# Fitting a minibinder to the greasy helices of a membrane protein

An oily protein surface poses a chemical problem: one hydrocarbon side chain is much like another, so recognition has to come from shape and a few polar groups. This site was largely a stretch of hydrophobic helix, with charged residues toward one end. The target was a protein from Dacrymycetaceae fungi, of the family known as membrane-associated proteins in eicosanoid and glutathione metabolism.

Target sequence: MASLDLFWQTLDTPGVALYALPIAHFLGFVPHVQKLMILRSAKDVPTLVMAEAARLEAAHANASENFPLLLGAVGAGLYAGLDTRVVNGFAVAYLVCRVVFNIAYANQTTHAVAGIRTVAYWTGTVWAMYIMVLAGNTLARKAAL

Starting minibinder, 66 residues: MTEHLYKDKKGLEKILRKLQKMKAANANALLQVRLVIETFIGIIKGLIAFAERKIKEFEELEKAQQ

Structure prediction before any mutation:
């Protein structure tokens, strides 16, 4: 199976963005599961492990704060009837960014990881808001007809 | 203590086996259904790898502090 054909087939399939919503929720929940795993394994938890647990819970909180933007953008885009590739492309890109974010955080690298984390978060947020504005503009045009 | 991590890994391996059975049972399902199943398989494999890494790190910490 050619990966490029699968990619375009996915973007062209109506409703794919909706399937991305439960996946995005679980990807955001992964850091919380990881936190529970490392805290349950130690009776007297070293300070270094506690610091990692705090970062994992911060990653979970970040995803939880961002999820309503994804939900709103996908919902608004589908309701307004935006092009299928636009809505699906956004949702898939969001998932990819979330995976990259989780991988970067798991490796616990330096300031570069923090920068990538910040850029990925704001890129997804700005993109979501853009989709909502496009949806609003599309509905306004339809009403003026 | 790594006992809870080994337990967590075993539970995740059970879930992975169930997901792989679901994958086989849904080989002819719609594309989006097959992709969702594959995505969850990937998530569970990632958690198993995380558990394996933490088991090793925790055992090394215990040795260094003795």
């Amino acid at each position: 199976m050619a990966s490029l054909d699968l990619f375009w087939q996915t973007l062209d399939t109506p409703g794919v963005a909706l399937y991305a919503l439960p996946i995005a929720h679980f990807l955001g929940f992964v850091p919380h599961v990881q936190k529970l795993m490392i805290l349950r394994s130690a009776k007297d938890v070293p300070t270094l492990v506690m610091a990692e647990a705090a970062r994992l819970e911060a990653a979970h909180a970040n995803a939880s704060e961002n999820f309503p933007l994804l939900l709103g953008a996908v919902g608004a885009g589908l309701y307004a009837g935006l092009d299928t590739r636009v809505v699906n492309g956004f949702a898939v890109a969001y998932l990819v960014c979330r995976v990259v974010f989780n991988i970067a955080y798991a490796n616990q690298t330096t300031h570069a990881v923090a920068g990538i984390r910040t850029v990925a978060y704001w890129t997804g947020t700005v993109w979501a808001m853009y989709i909502m504005v496009l949806a609003g503009n599309t509905l306004a045009r339809k009403a003026a007809l | 203590m790594t006992e809870h991590l080994y337990k967590d890994k075993k539970g995740l391996e059970k879930i992975l086996r169930k997901l792989q059975k679901m994958k086989a049972a849904n080989a002819n399902a719609l594309l989006q259904v097959r992709l969702v199943i594959e995505t969850f398989i990937g998530i569970i494999k990632g958690l198993i790898a995380f558990a394996e890494r933490k088991i090793k790190e925790f055992e090394e910490l215990e040795k260094a502090q003795q």

All structures and binding changes described here were predicted by computer, and none was checked by experiment.

The binder's first helix lay against target M37, R40 and S41, while its second ran from target L6 past I23 and F26 to I38 and E52. A script chose the substitutions, and each trial was compared with the parent sequence, the best design up to that point. Substitutions always refer to the binder.

## Along the second helix and across to the first

Trial 1 combined F40S/F58H. Binder F40 had rested on target I23 and F26, while F58 grazed target S41. The predicted effect on binding was strongly detrimental. Neither new residue kept a steady contact, and shrinking F40 to serine probably left a hydrophobic patch uncovered.

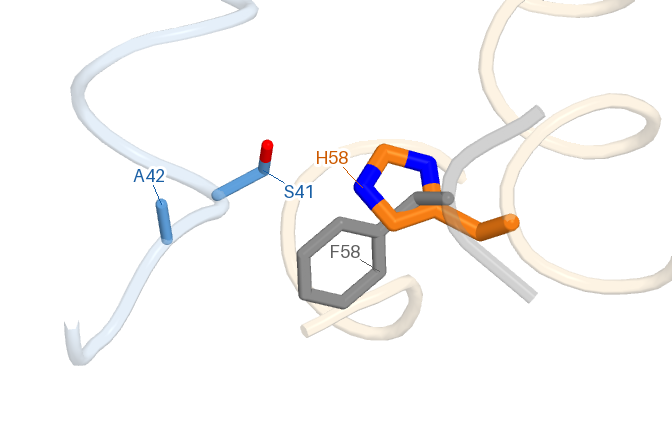
F58H near target S41 and A42, with the old side chain gray, the new one orange and target residues blue. Here and below, any dashes link polar atoms that lie close in one sampled model; only those that persist from model to model count as bonds in the text.

Trial 2 made L31V/V33F, where L31 had lain against target L6 and Q9, and V33 had brushed target Y19. Binding was predicted to be comparable, and the parent sequence stayed. The valine only skimmed L6 and the phenylalanine scarcely reached Y19, suggesting that both positions were peripheral.

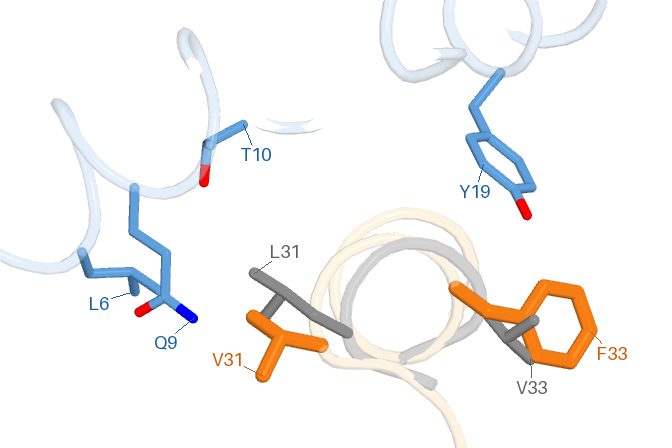
L31V/V33F beside target L6, Q9, T10 and Y19.

Trial 3 paired D8L/L35W. Binder D8 had touched target M37 and formed a salt bridge with R40, and L35 had met target T10. In the model, the pair was a major setback for binding. The tryptophan spread across target V16, Y19, A20, I23 and L95, but leucine at position 8 kept only M37. The lost charge pair may have outweighed the added surface, or the large ring may have fitted badly.

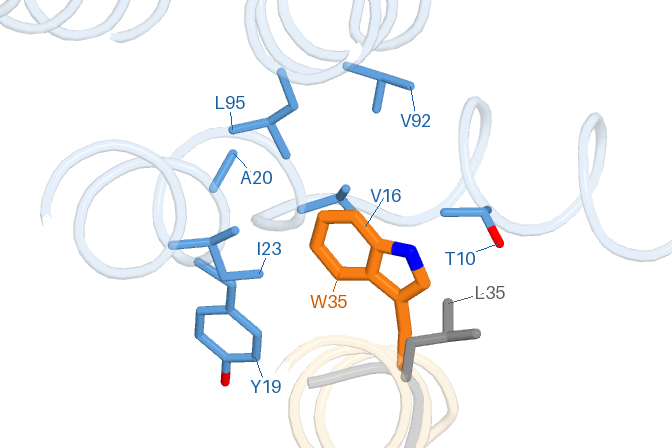
L35W among target T10, V16, Y19, A20, I23 and L95.

Trial 4 introduced T39S/I43M, at residues touching target I23 and L27, respectively. The computed effect on binding was favorable, and this became the parent sequence. Serine still met I23, methionine covered target F26, L27 and V30, and binder L47 also reached V30. An unbranched, flexible side chain plausibly followed this surface better than isoleucine, though the serine may have contributed too.

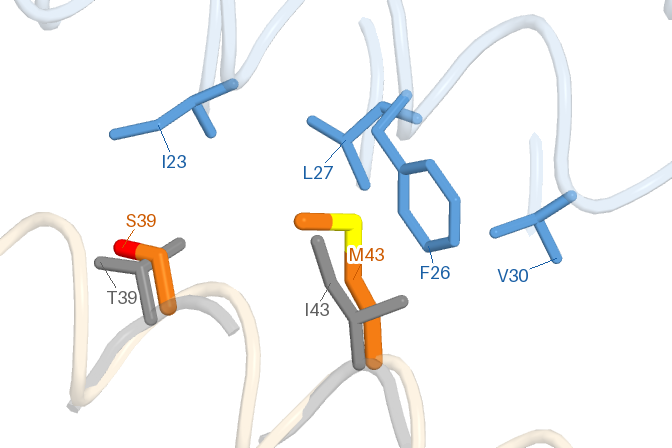
T39S/I43M against target I23, F26, L27 and V30.

Trial 5 made L35R/F40R. Binder L35 now just brushed target T10, while F40 sat on I23 and F26. With both arginines, binding was expected to be far poorer. The model could not place the binder with confidence, perhaps because this oily face offered little to compensate for burying charge.

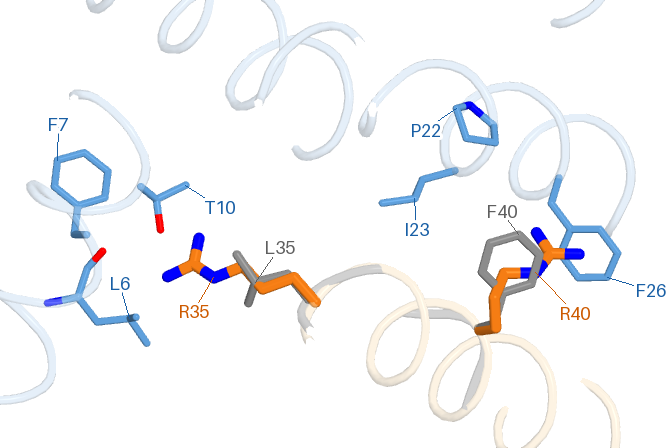
L35R/F40R laid onto the earlier design's pose, near target T10, I23 and F26.

## The edges of the interface

Trial 6 combined L5D/L61F. Binder L5 had nestled against target M37 and S41, with a backbone hydrogen bond to S41, and L61 had no stable contact. The pair was a large predicted setback. Aspartate hydrogen-bonded to S41 but left M37, while F61 found no partner. A polar bond was apparently a poor trade for covering methionine.

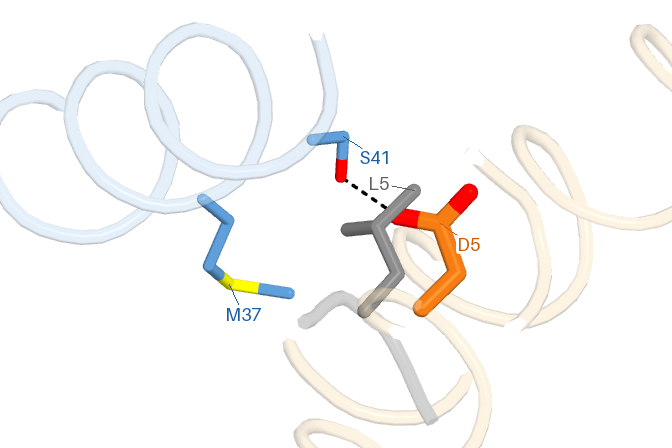
L5D beside target M37 and S41.

Trial 7 made L31M/L61I, changing the leucine on target L6 and Q9 and the one without a steady partner. The modelled effect on binding was neutral, so neither was kept. Methionine extended to target T10 and T13, while I61 stayed clear. Extra contact at this edge seemed to be worth little.

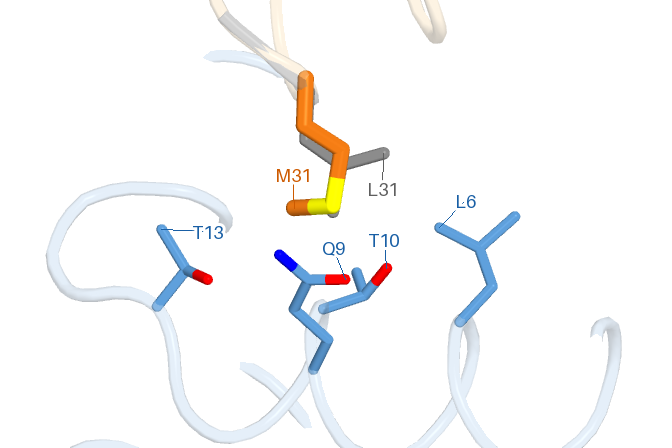
L31M alongside target L6, Q9, T10 and T13.

Trial 8 introduced L5H/D8L, replacing the leucine on target M37 and S41 and the aspartate that touched M37 and paired with R40. Binding was predicted to be much poorer. Histidine met S41 and hydrogen-bonded to the M37 backbone, but L8 lost steady contact altogether. Both trials containing D8L had fared badly, consistent with a useful salt bridge, although neither isolated it.

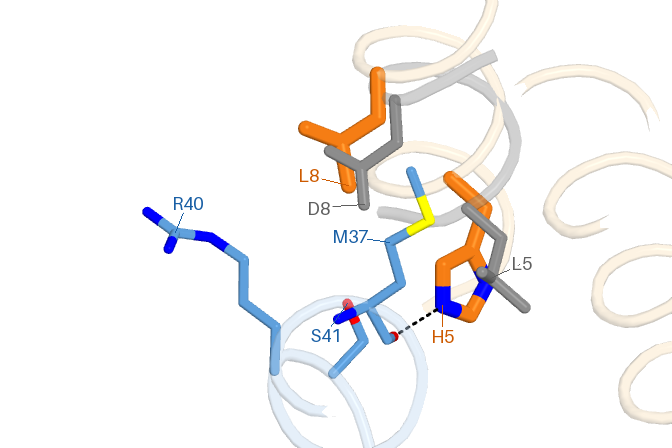
L5H/D8L facing target M37, R40 and S41.

Trial 9 paired M1G/F58Y. Binder M1 had touched target A42, and in this parent F58 lay on target I38, S41 and V49. The pair was a predicted improvement and joined T39S/I43M in the parent sequence. The glycine backbone hydrogen-bonded to target S41 and D44, while tyrosine kept the ring's contacts and added V45, which binder L61 now reached too. Either substitution could have helped, evidently enough to offset a few contacts lost elsewhere and binder E62 approaching the like-charged D44.

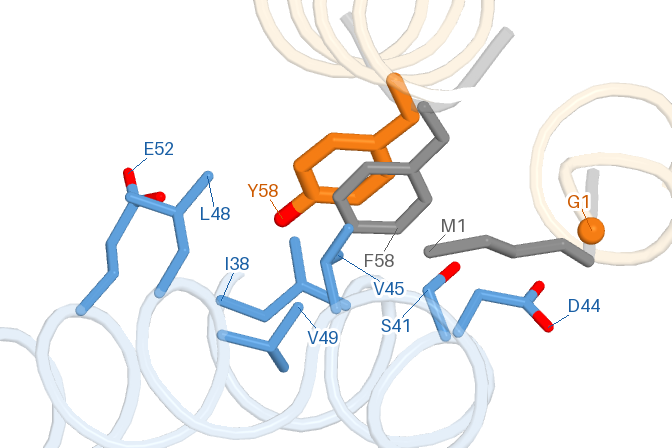
M1G/F58Y with target I38, S41, D44, V45 and V49.

## The central face and its flanks

Trial 10 made Q32M/K54H. Binder Q32 had leaned on target Y19, and K54 had touched target I38 and formed a salt bridge with E52. The computed effect on binding was severely detrimental. Methionine added target V16, and histidine kept I38 but offered E52 only a hydrogen bond. Giving up that charge pair was a likely cost, and G1 lost its hydrogen bonds as well.

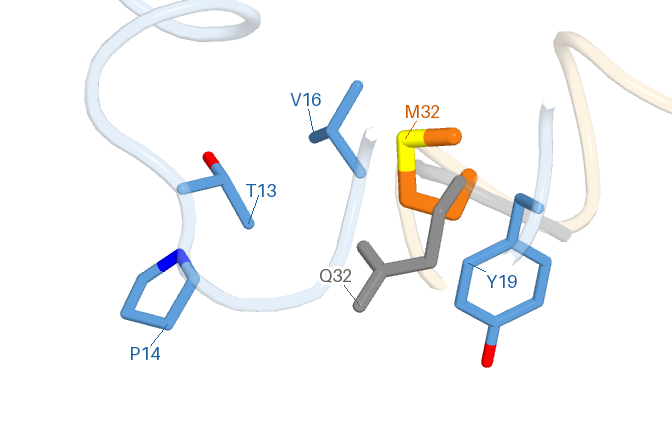
Q32M near target V16 and Y19.

Trial 11 combined L47W/Y58F. Binder L47 had contacted target V33 and Q34, and Y58 had covered I38, S41, V45 and V49. Binding was expected to be poorer. Tryptophan lay on target V30, V33 and M37 and hydrogen-bonded to the V30 backbone, but both F58 and L61 lost V45. Those losses may have mattered, as may the added bulk at position 47.

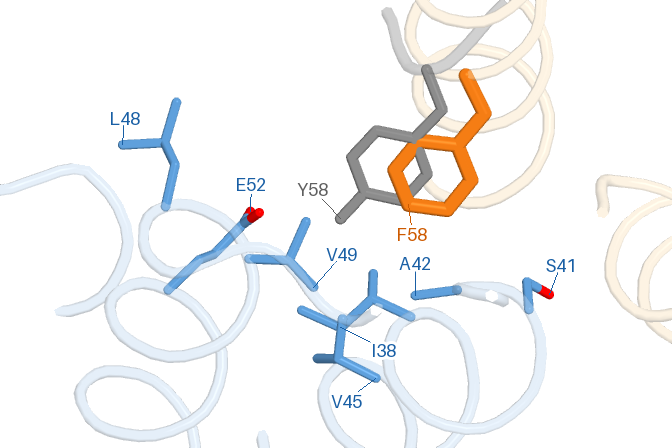
Y58F among target I38, S41, V45 and V49.

Trial 12 introduced M43F/A51L. Binder M43 now spanned target I23, F26, L27 and V30, while A51 grazed M37. In the model, this was a setback for binding. Phenylalanine missed V30, and although L51 settled on M37, binder F50 lost that contact and K54 left I38. The larger side chains may have displaced their neighbors.

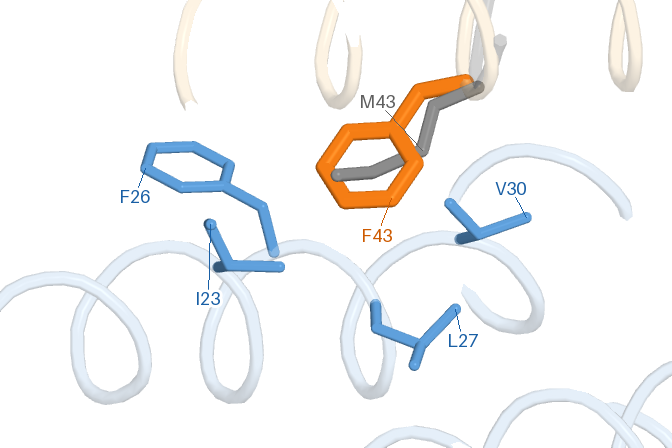
M43F against target I23, F26, L27 and V30.

Trial 13 made Q32H/M43F, changing the glutamine on target Y19 and the same broadly placed methionine. The predicted effect on binding was detrimental. Both replacements retained their predecessors' partners, so the contacts did not explain the result. The repeated decline with M43F hinted that a rigid ring suited this spot less well.

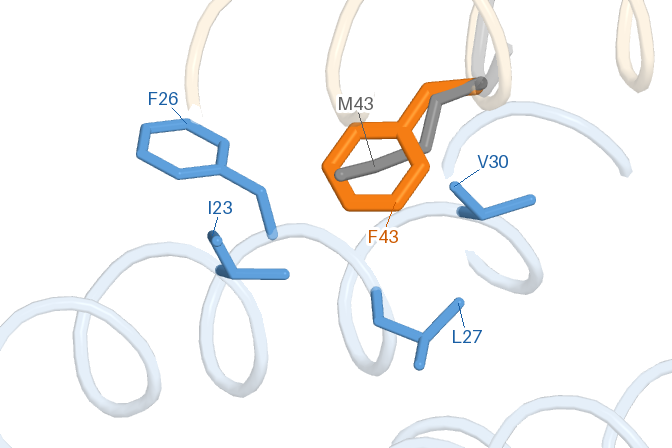
M43F with target I23, F26, L27 and V30.

Trial 14 paired L5M/Q32W, where L5 had touched target M37 and Q32 had touched Y19. With these substitutions, binding was likely to be poorer, according to the model. Methionine added target I38 and S41, while tryptophan gained no new partner. Binder G1 lost its bond to D44 and Y58 left V45, so gains in one place may have unsettled another.

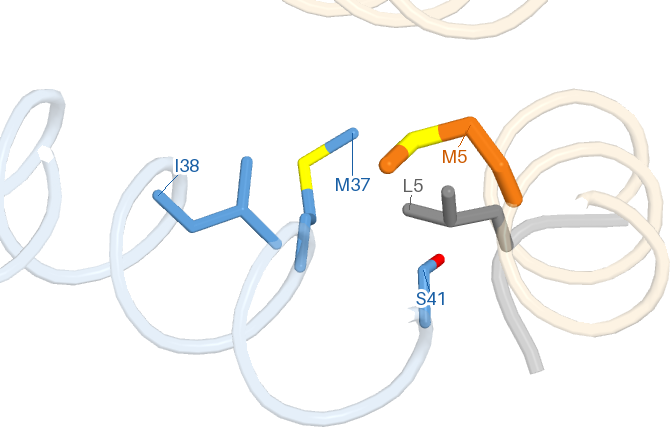
L5M beside target M37, I38 and S41.

Trial 15 combined S39I/Y58L, replacing the serine on target I23 and the tyrosine across I38, S41, V45 and V49. The pair was a computed setback. Isoleucine still met only I23, and leucine merely brushed S41, probably being too short to cover the ring's patch.

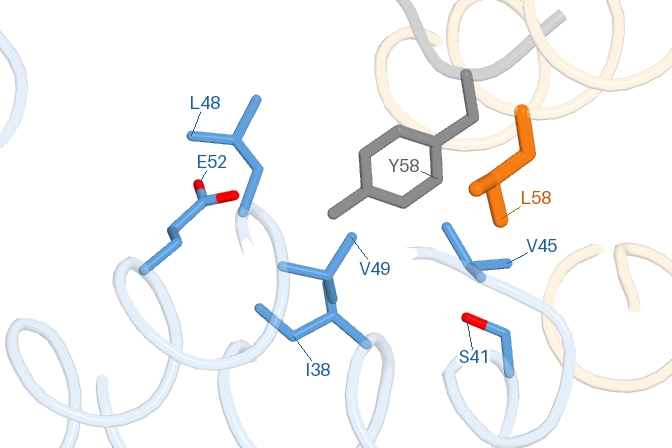
Y58L near target I38, S41, V45 and V49.

Trial 16 made Q32L/M43Q, at the residues contacting target Y19 and the I23-to-V30 stretch, respectively. The modelled effect on binding was strongly detrimental. Leucine added target V16. Glutamine kept F26 and L27 and hydrogen-bonded to the L27 backbone, but lost I23 and V30. Despite its similar length, an amide was probably a poor stand-in for methionine on this greasy surface.

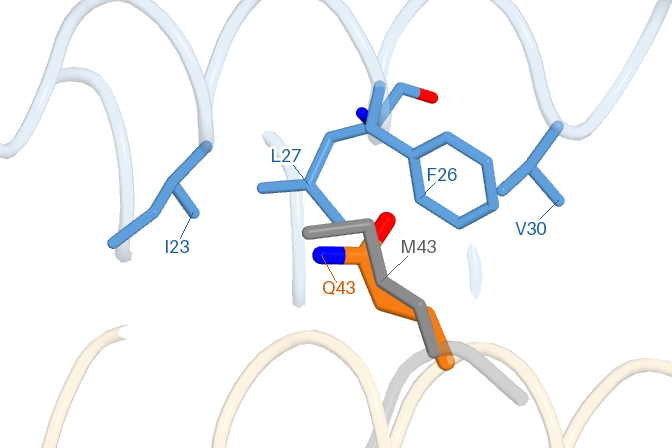
M43Q facing target I23, F26, L27 and V30.

## The ridge around target I38

Trial 17 introduced H4W/Y58E. Binder H4 had rested on target R40, and Y58 on I38, S41, V45 and V49. Binding was predicted to be poorer. Tryptophan kept R40 and added S41, but glutamate barely reached S41 and abandoned the rest. As with leucine, losing the ring's coverage was a plausible cause.

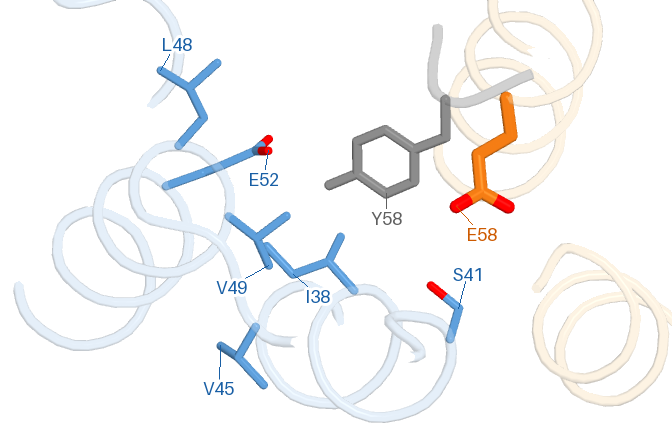
Y58E near target I38, S41, V45 and V49.

Trial 18 paired L31I/F50R. Binder L31 had touched target L6 and Q9, while F50 had lain across Q34, M37 and I38. This was a severe predicted setback, and no reliable binding arrangement emerged. Since position 31 had tolerated valine and methionine, the likelier cause was exchanging a well-seated ring for a charge.

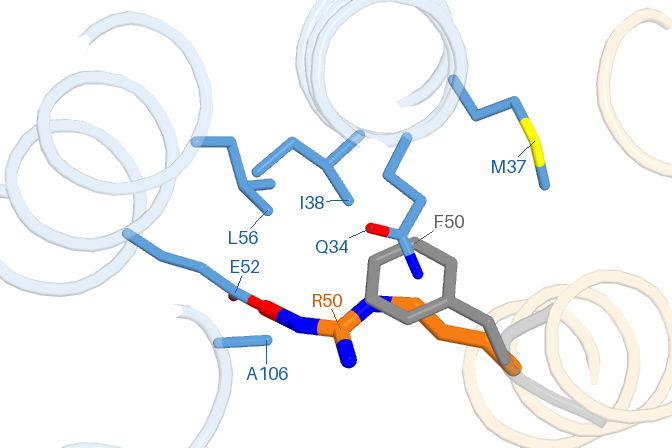
F50R with target Q34, M37, I38 and E52.

## What this target wants from a binder

The best design came from trial 9 and carried M1G/T39S/I43M/F58Y. It was predicted to bind better than the start, with a confidently modelled interface.

Final sequence: GTEHLYKDKKGLEKILRKLQKMKAANANALLQVRLVIESFIGMIKGLIAFAERKIKEYEELEKAQQ

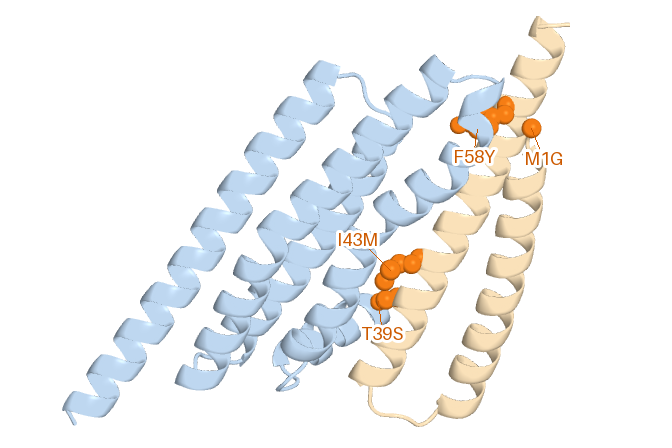
The final complex, with the target pale blue, the binder pale orange and side chains that differ from the start as orange spheres.

The predictions favored a continuous hydrophobic face on the second helix: phenylalanine at binder position 40 against target F26, flexible methionine at 43 across I23 to V30, leucine at 47 on V33 and Q34, and phenylalanine at 50 over M37 and I38. Tyrosine at 58 extended this face to V45 and V49, and a small serine sufficed at 39.

Around that face, they favored keeping the salt bridges from binder D8 to target R40 and from binder K54 to target E52, with leucine at 5 on M37 and the G1 backbone near S41 and D44. Position 31 accepted other hydrophobic residues, whereas every variant that replaced Q32 fell behind.

The predictions argued against polar or charged residues at 5, 40, 43 and 50, against removing the ring at 58, and against adding bulk simply to touch more of the target. Because substitutions always came in pairs, each single-position preference remains an inference.